The target was an MliC family protein from Bacteroidota, possibly a single domain of it.

Target sequence: MANKILVIAMLTVLFLNSCKETPTQESAENTTSETFKNGVDDIVTSTFTDKDGKKLELTFNNTKGTATLSLNGETIELVAQKSASGIWYKNENYELRGKGNDIQLTKDGNVIFEHQDDKVNVEAKNNLGDVLNMTFNNTEGTVKAYLNGGAQIDLVEEKAASGIWYKNDHYELRGKGDNYTLKKDGKTVFNN

Starting minibinder sequence: NEEDVDKQNPEVRRLLREAEEFAEKHEHQRLDELIFQFENKGPAQRLRVYRTLRRELRRALREQ

In silico complex, binder last:
């Protein structure tokens, strides 16, 4: 039951230019009016905030394989590199690495910007030998839970008067202090 | 439901997990870039990035 994302992109048109007696060859060249998928780079922008509230805006050009940022009035362009995990862009002086919601920018080996989500890892055990491992992402309001080394359970924070409350369609996690209760479809599958 | 591109949507998370696993196994730069961009965008751009990610994953799976 996929919802149609309505993307009505009319593609067309090209080329204007200084048409004041400009040679005709130039009129075959497209201009800024060109629309969409065939002549438009795939651009994505992202904004990050470091621990001091400083912001960094990145412009990814997926067509060219670059990431661009502005520092001190200067535009800095970085080129995508092959990475074993996550993203890696660099030039002679700057290096940008990221994974998940985390990003680090270095200049000549020195970190000049960094964002990391606020994550907390918790392990809970009970008298039955069960182990519930949880990674709370306080920046996103989510938790990733693993019962006895099992499959990843992804839950989203709900408003609670006290303690914590996270859930999805099938699981509910509640906790207070060092005590946690995980239910699956209303049935307790972990409690300590 | 299925058109929900919220990154907590079960179908979206399944696609992301599959893309992450493929990109790590094959060191697939393009997929890693798209995954990162998806994680770090608002809803409007996230949808466009999601569609691109899905297309690239399908392509990568066919080419392996």
């Amino acid at each position: 039951m996929a919802n149609k994302i309505l993307v009505i992109a009319m593609l067309t048109v090209l080329f204007l230019n200084s048409c004041k007696e400009t040679p005709t060859q130039e009129s075959a060249e497209n201009t800024t009016s060109e629309t969409f998928k065939n002549g438009v780079d795939d651009i994505v922008t992202s904004t990050f905030t470091d621990k001091d509230g400083k912001k960094l805006e990145l412009t990814f050009n997926n067509t060219k394989g670059t990431a661009t940022l502005s520092l001190n009035g200067e535009t800095i362009e970085l080129v995508a590199q092959k990475s074993a995990s996550g993203i890696w862009y660099k030039n002679e002086n700057y290096e940008l690495r990221g994974k998940g919601n985390d990003i680090q920018l270095t200049k000549d080996g020195n970190v000049i910007f960094e964002h990391q989500d606020d994550k907390v890892n918790v392990e809970a055990k009970n008298n039955l030998g069960d182990v519930l491992n949880m990674t709370f992402n306080n920046t996103e309001g989510t938790v990733k839970a693993y019962l006895n080394g099992g499959a990843q359970i992804d839950l989203v924070e709900e408003k609670a008067a006290s303690g914590i409350w996270y859930k999805n369609d099938h699981y509910e996690l509640r906790g207070k202090g060092d005590n946690y209760t995980l239910k699956k479809d209303g049935k307790t599958v972990f409690n300590n | 439901n299925e058109e929900d591109v919220d990154k907590q949507n079960p179908e979206v998370r399944r696609l992301l997990r599959e893309a992450e696993e493929f990109a790590e196994k094959h060191e697939h730069q393009r997929l890693d870039e798209l995954i990162f961009q998806f994680e770090n965008k608002g809803p409007a751009q996230r949808l466009r990035v999601y569609r691109t990610l899905r297309r690239e994953l399908r392509r990568a799976l066919r080419e392996q």

All structures here were predicted, and the effect of each edit was inferred from those models rather than measured.

The first trial made E33M in the binder's second helix, and predicted binding diminished relative to the reference, meaning the best design so far. Neither sequence settled into a reliable pose, so no contact could be blamed for the cost of trading an acid for a hydrophobic side chain. The starting design remained the reference.

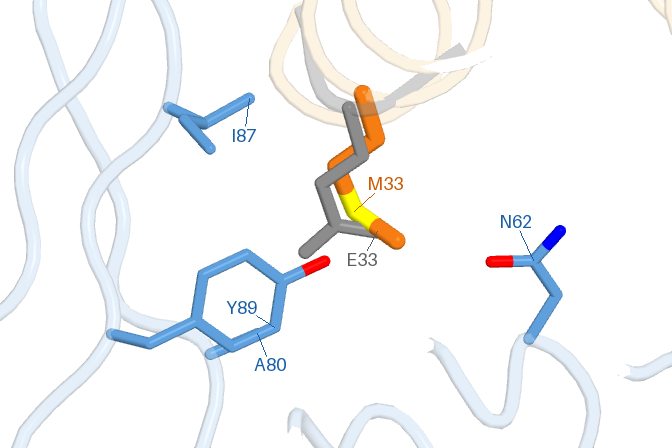
E33M near target N62, A80, I87 and Y89, with the old side chain gray, the new one orange and target residues blue. Dashes in these pictures mark polar contacts in a single prediction; the discussion ignores those that don't recur across predictions.

Carrying E2D and L47F, the binder was unchanged in predicted binding. One edit shortened an acid near the N terminus, and the other put an aromatic ring in helix 3. The pose stayed uncertain, and neither was kept.

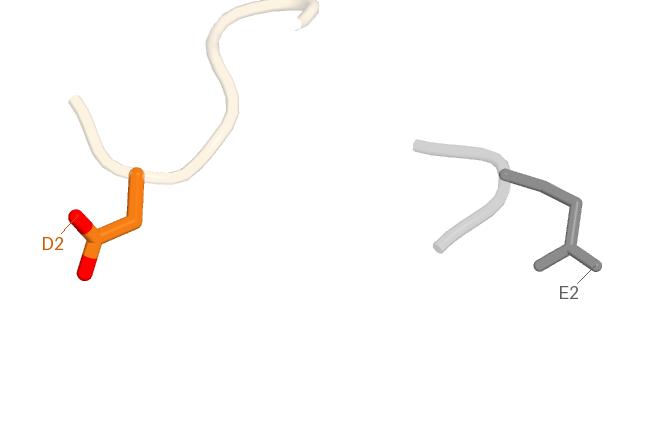
E2D, with the old binder laid onto the new pose and no target residue close enough to draw.

For K7M, the computed verdict was an equivalent binder. Removing this charge from the N-terminal loop still gave no dependable placement on the target, so the lysine stayed.

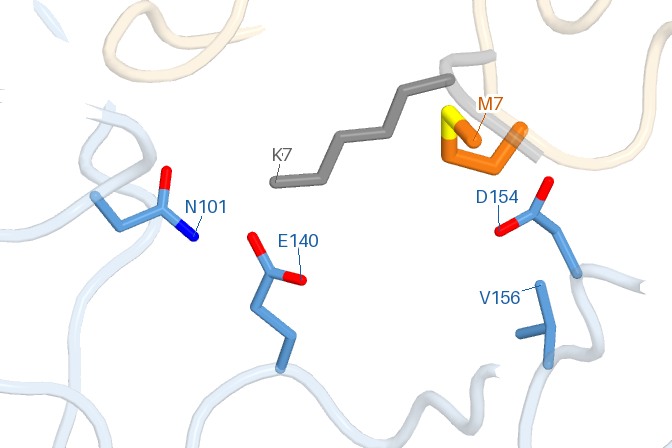
K7M with target N101, E140, D154 and V156.

The A44S variant was expected to bind more strongly, and it became the reference. The model now placed the binder with confidence, although the new serine made no consistent contact with the target. The effect was presumably indirect, perhaps through the hydroxyl influencing how the start of helix 3 was arranged.

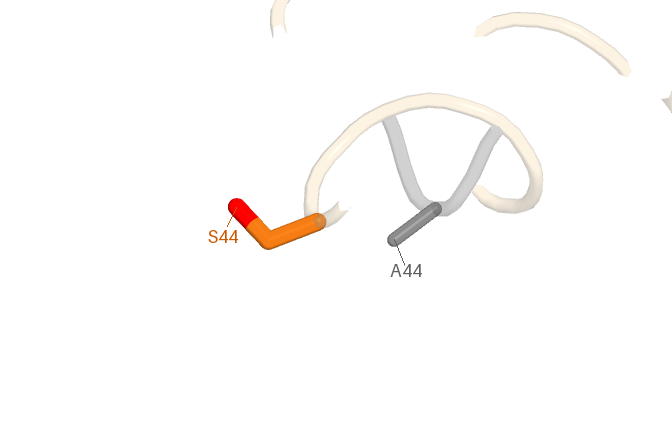
A44S, with no target residue close enough to draw.

E20D was predicted to leave the binder less able to bind. E20, in helix 1, had no lasting contact with the target, yet with aspartate the pose became uncertain. Aspartate is a poorer helix former than glutamate, which may have mattered more than any contact. The edit was dropped.

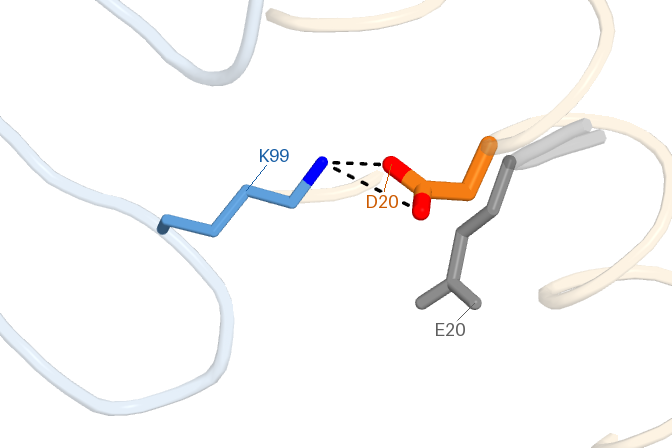
E20D with target K99.

With Q37F, predicted binding diminished sharply. The glutamine, in helix 2, had rested against target V44 and F60 while hydrogen bonding to target N62. Phenylalanine might seem suited to those hydrophobic neighbours, but it is bulkier and cannot make that hydrogen bond. No reliable pose survived, and Q37 was retained.

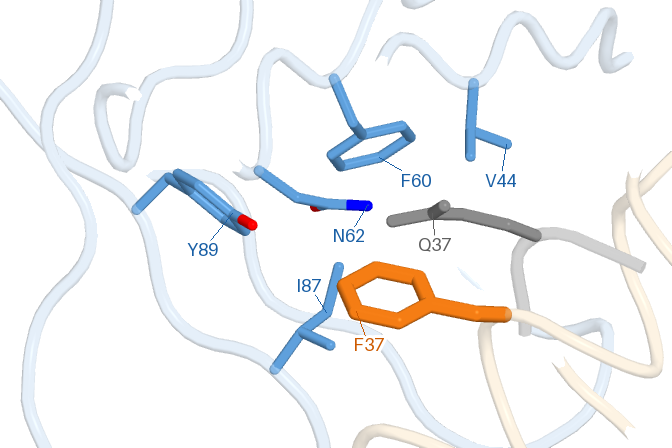
Q37F with target V44, F60, N62, I87 and Y89.

Carrying R54Y, the binder was impaired in modelled binding. This helix 3 arginine had formed a salt bridge with target E26, which a neutral tyrosine could not reproduce. That loss may have contributed, but the variant's placement was too uncertain to tell. The reference stood.

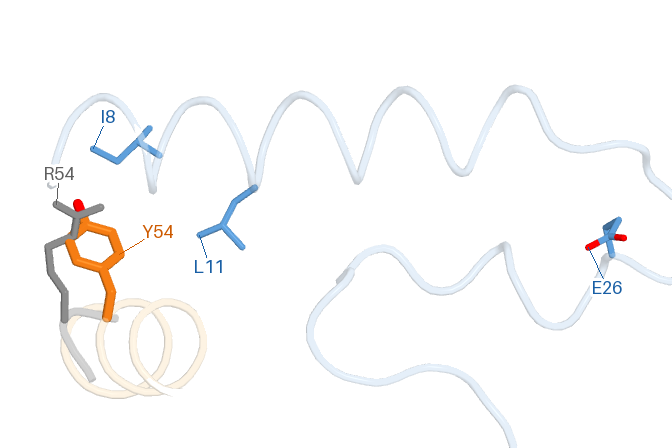
R54Y with target I8, L11 and E26.

For D32N with E39R, both in helix 2, the computed verdict was an improved binder. D32 had touched target G86 and hydrogen bonded to its backbone, whereas N32 lay against both S85 and G86 without that bond. Binder E39 had made a backbone hydrogen bond to target N101 but sat close to the like charge of target E140. Arginine turned that apparent repulsion into a salt bridge and also packed against target G100.

The pose shifted as well. Binder R13 reached target V156, binder R14 paired with target D169, and binder Q45 bonded to the backbone of target I43, while binder N40 lost its bond to target N101. The charge reversal was an attractive explanation, but the two edits were not separated. Both went into the new reference.

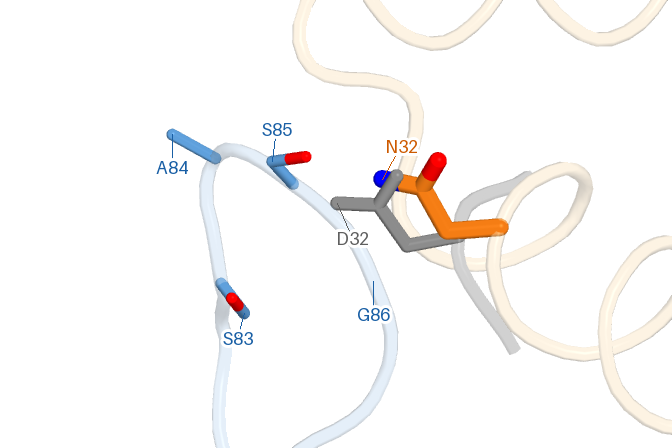
D32N with target S83, A84, S85 and G86.

The variant with N32P and R39E was expected to bind far more weakly. P32 kept only the contact with target G86, and proline can strain a helix. E39 gave up the salt bridge to target E140 and merely grazed target G100 and N101. Binder K41 gained a bond to the backbone of target T45, but binder R13, R14 and G42 lost contacts. Either edit could have done the damage, and both were discarded.

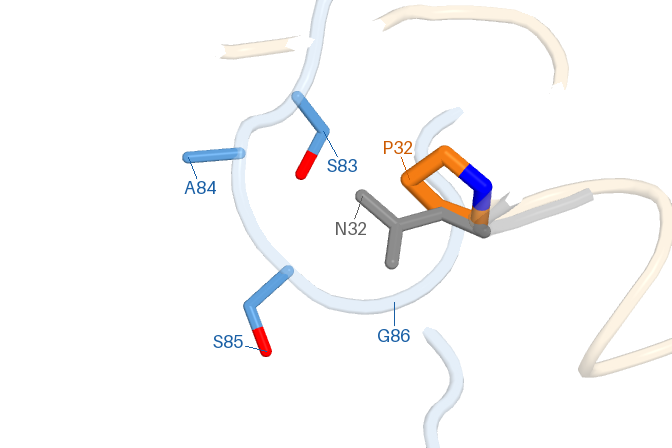
N32P with target S83, A84, S85 and G86.

E56D was predicted to leave the binder about as able to bind as before. Neither acid at this helix 3 position engaged the target consistently. The contact between binder R13 and target V156 disappeared, which suggested that it contributed little. The reference was unchanged.

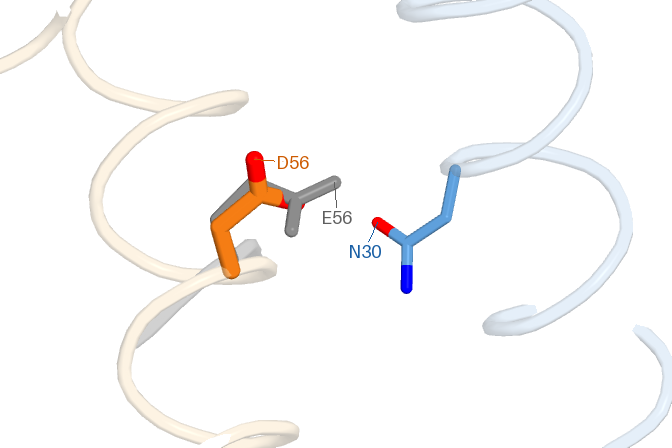
E56D with target N30.

With N40T, predicted binding was preserved. N40, at the end of helix 2, had packed against target F48, with a backbone hydrogen bond to target S46 and another bond to the backbone of target G100. Threonine still reached F48 and bonded to S46, but lost the bond to G100. As the pose shifted, binder F36 picked up target G100 and binder G42 lost its backbone pairing with target T45. The changes apparently balanced, and N40 stayed.

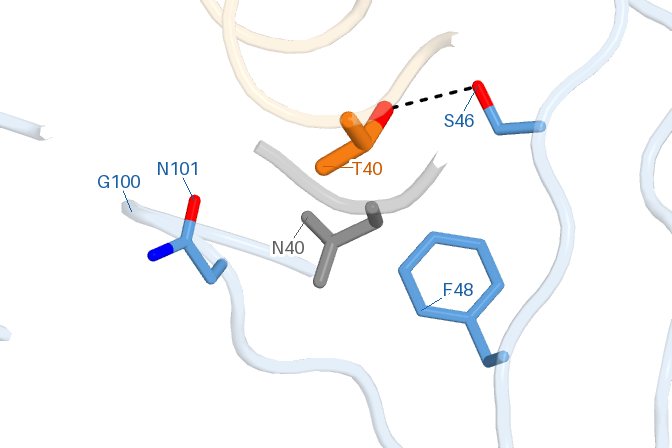
N40T with target S46, F48, G100 and N101.

Carrying E33R, the binder was severely impaired in modelled binding. E33 had lain against target I87, and with arginine the model could no longer settle on a pose. Since methionine had also fared worse here, length and hydrophobic surface seemed insufficient. The glutamate's charge or shape may have mattered, though no salt bridge was seen. The edit was rejected.

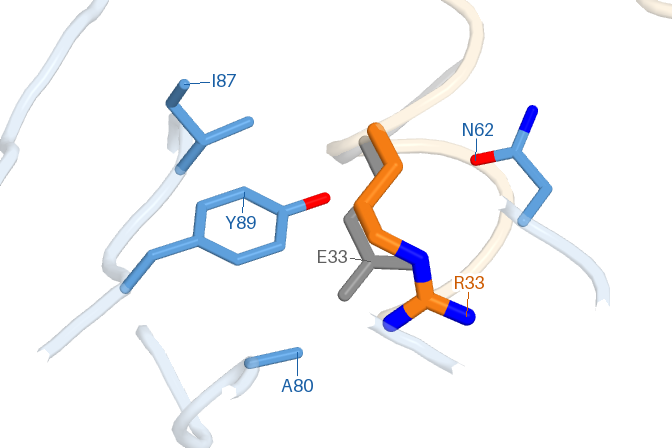
E33R with target N62, A80, I87 and Y89.

For E33P with R39E, the computed verdict was a much poorer binder. Proline still touched target I87, but E39 again lost the salt bridge to target E140 and only brushed G100 and N101. Binder E24 and E27 gained contacts with target A84 and S83, respectively, while binder R13, R14 and R17 let go of target V156, D169 and D154. R39E had now appeared in two heavy losses, but each time beside a proline in helix 2, so its own share remained unknown. Neither edit was kept.

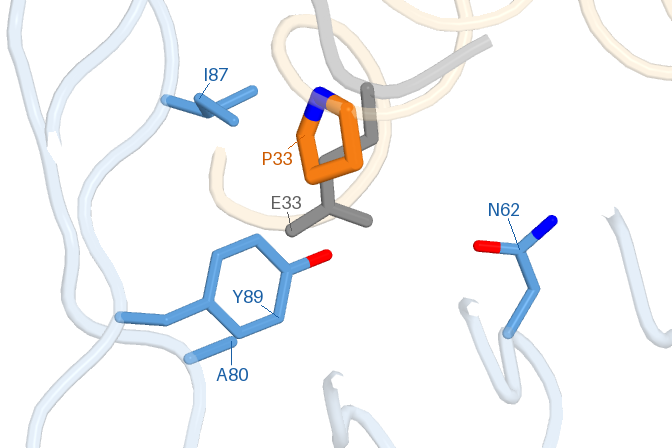
E33P with target N62, A80, I87 and Y89.

The variant with N32H and Q37N was expected to bind more weakly. Histidine actually did more at the target's loop, packing along A84, S85 and G86 and bonding to the backbone of A84 and G86. The shorter N37 kept target V44 and the hydrogen bond to N62 but no longer reached F60. Binder E33 also left target I87, and binder R13 left target V156. Lost hydrophobic packing may have outweighed the new loop contacts, though neither edit was tested alone. Both were dropped.

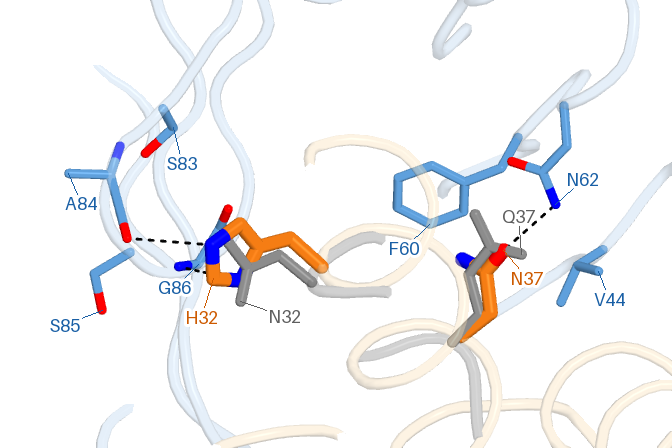
N32H and Q37N with target V44, F60, N62, A84, S85 and G86.

F36M was predicted to leave the binder far less able to bind. F36 projected from helix 2 into a largely hydrophobic pocket lined by target F48, F60, I87, G98, K99 and I103. With methionine, the pose became unreliable. A flexible chain probably could not fill that space as the flat, rigid ring had, and F36 was retained.

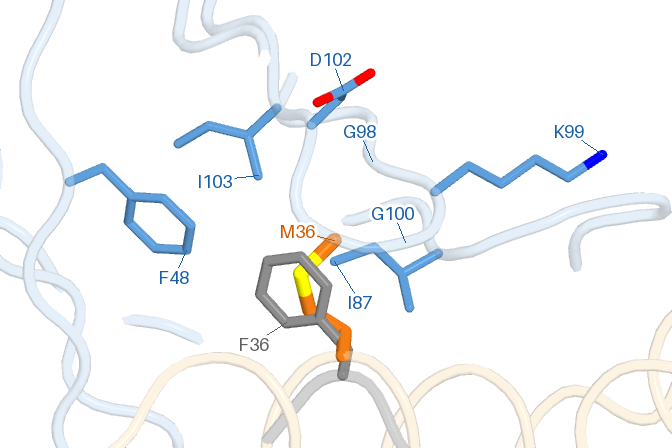
F36M with target F48, I87, G98, K99 and I103.

With R30S and Q45W, predicted binding fell steeply. R30, in helix 2, had only skimmed target D42 and N62. Q45, in helix 3, had been closely engaged with a target strand, bonding to the backbone of I43 and T45 and to the T45 side chain while resting on V44. A bulky indole could hardly reproduce that network, making Q45W the likelier cause, although the pairing left this unproven. The variant had no dependable pose and was set aside.

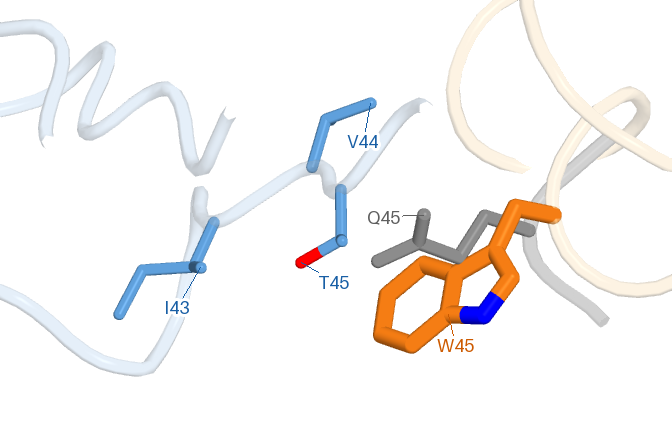
Q45W with target I43, V44 and T45.

Carrying K41A, the binder was greatly improved in modelled binding, and this became the reference. In the loop between helices 2 and 3, lysine had made only glancing contact with target T45 and S46, and alanine did much the same, adding V44. Binder F36 gained target G100, and binder G42 lost its backbone bond to target T45. Those two changes had also accompanied the neutral N40T, so the contacts did not explain the gain. Perhaps removing a long, charged side chain let the loop sit more comfortably beside the strand.

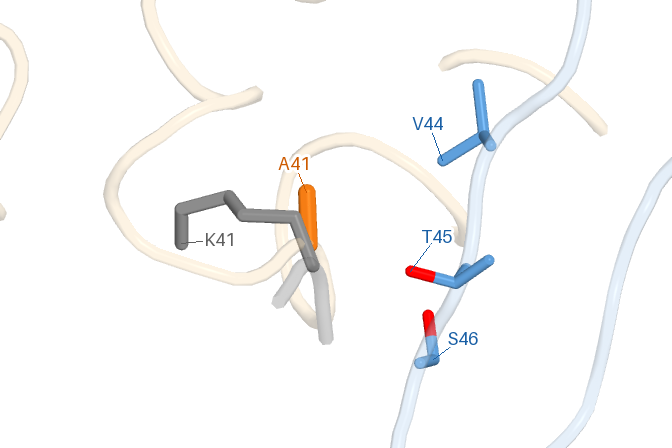
K41A with target V44, T45 and S46.

For F36I, the computed verdict was a far poorer binder. Isoleucine kept target F48, I87 and G98 but lost F60, K99, G100 and I103. The pose shifted, and although binder E24 found a hydrogen bond to target S85, binder N32 left that residue, and binder R39 and Q45 lost bonds to target N101 and T45, respectively. As with methionine, hydrophobicity seemed inadequate without the ring's size and shape. The edit was not kept.

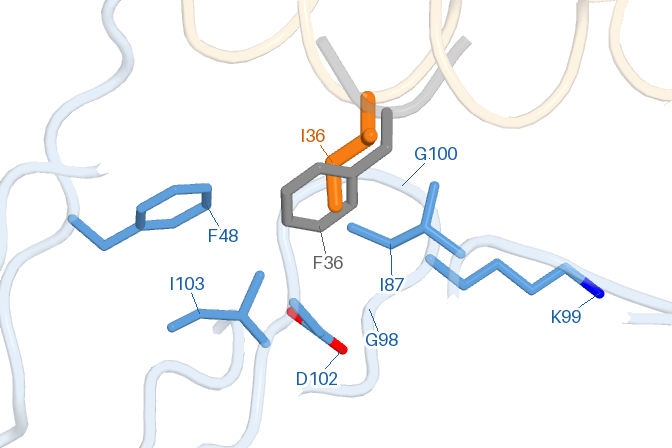
F36I with target F48, I87, G98, K99, G100 and I103.

The best design therefore carried D32N, E39R, K41A and A44S. It had a confidently modelled interface and was predicted to bind far better than the start.

Final sequence: NEEDVDKQNPEVRRLLREAEEFAEKHEHQRLNELIFQFRNAGPSQRLRVYRTLRRELRRALREQ

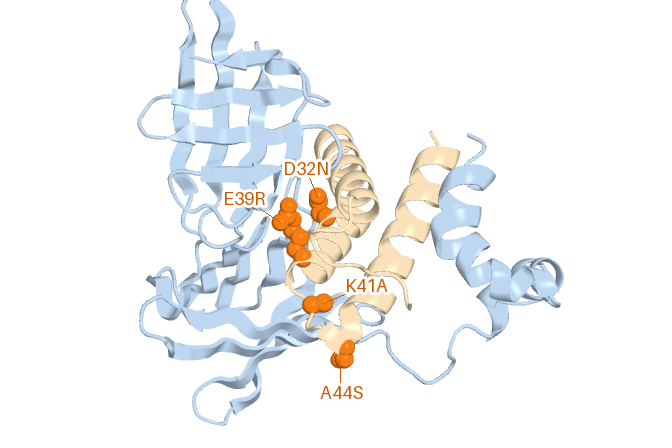
The final complex, with the target pale blue, the binder pale orange and the side chains that differ from the start as orange spheres.

Overall, the predictions favored an interface built on helix 2, with phenylalanine at binder position 36 filling the pocket around target F48, F60, I87 and I103. Beside it, they favored glutamine at 37, long enough to reach target F60 and polar enough to bond to N62, and glutamate at 33 against target I87. Asparagine and threonine served about equally at 40. Arginine at 39, facing target E140, and asparagine at 32, on the target's S85 and G86 loop, were favored as a pair.

From helix 3, the best model used Q45 to hydrogen bond along target I43 to T45, R48 to pair with target D42 and V49 to cover target V44, although none of these was tested alone. Alanine at 41 and serine at 44 helped with little or no direct contact. The predictions argued against aliphatic replacements for F36, a ring at 37, methionine or arginine at 33, aspartate at 20 and tyrosine at 54. Less certainly, because they came in paired edits, they also disfavored prolines in helix 2, an acid at 39 and tryptophan at 45.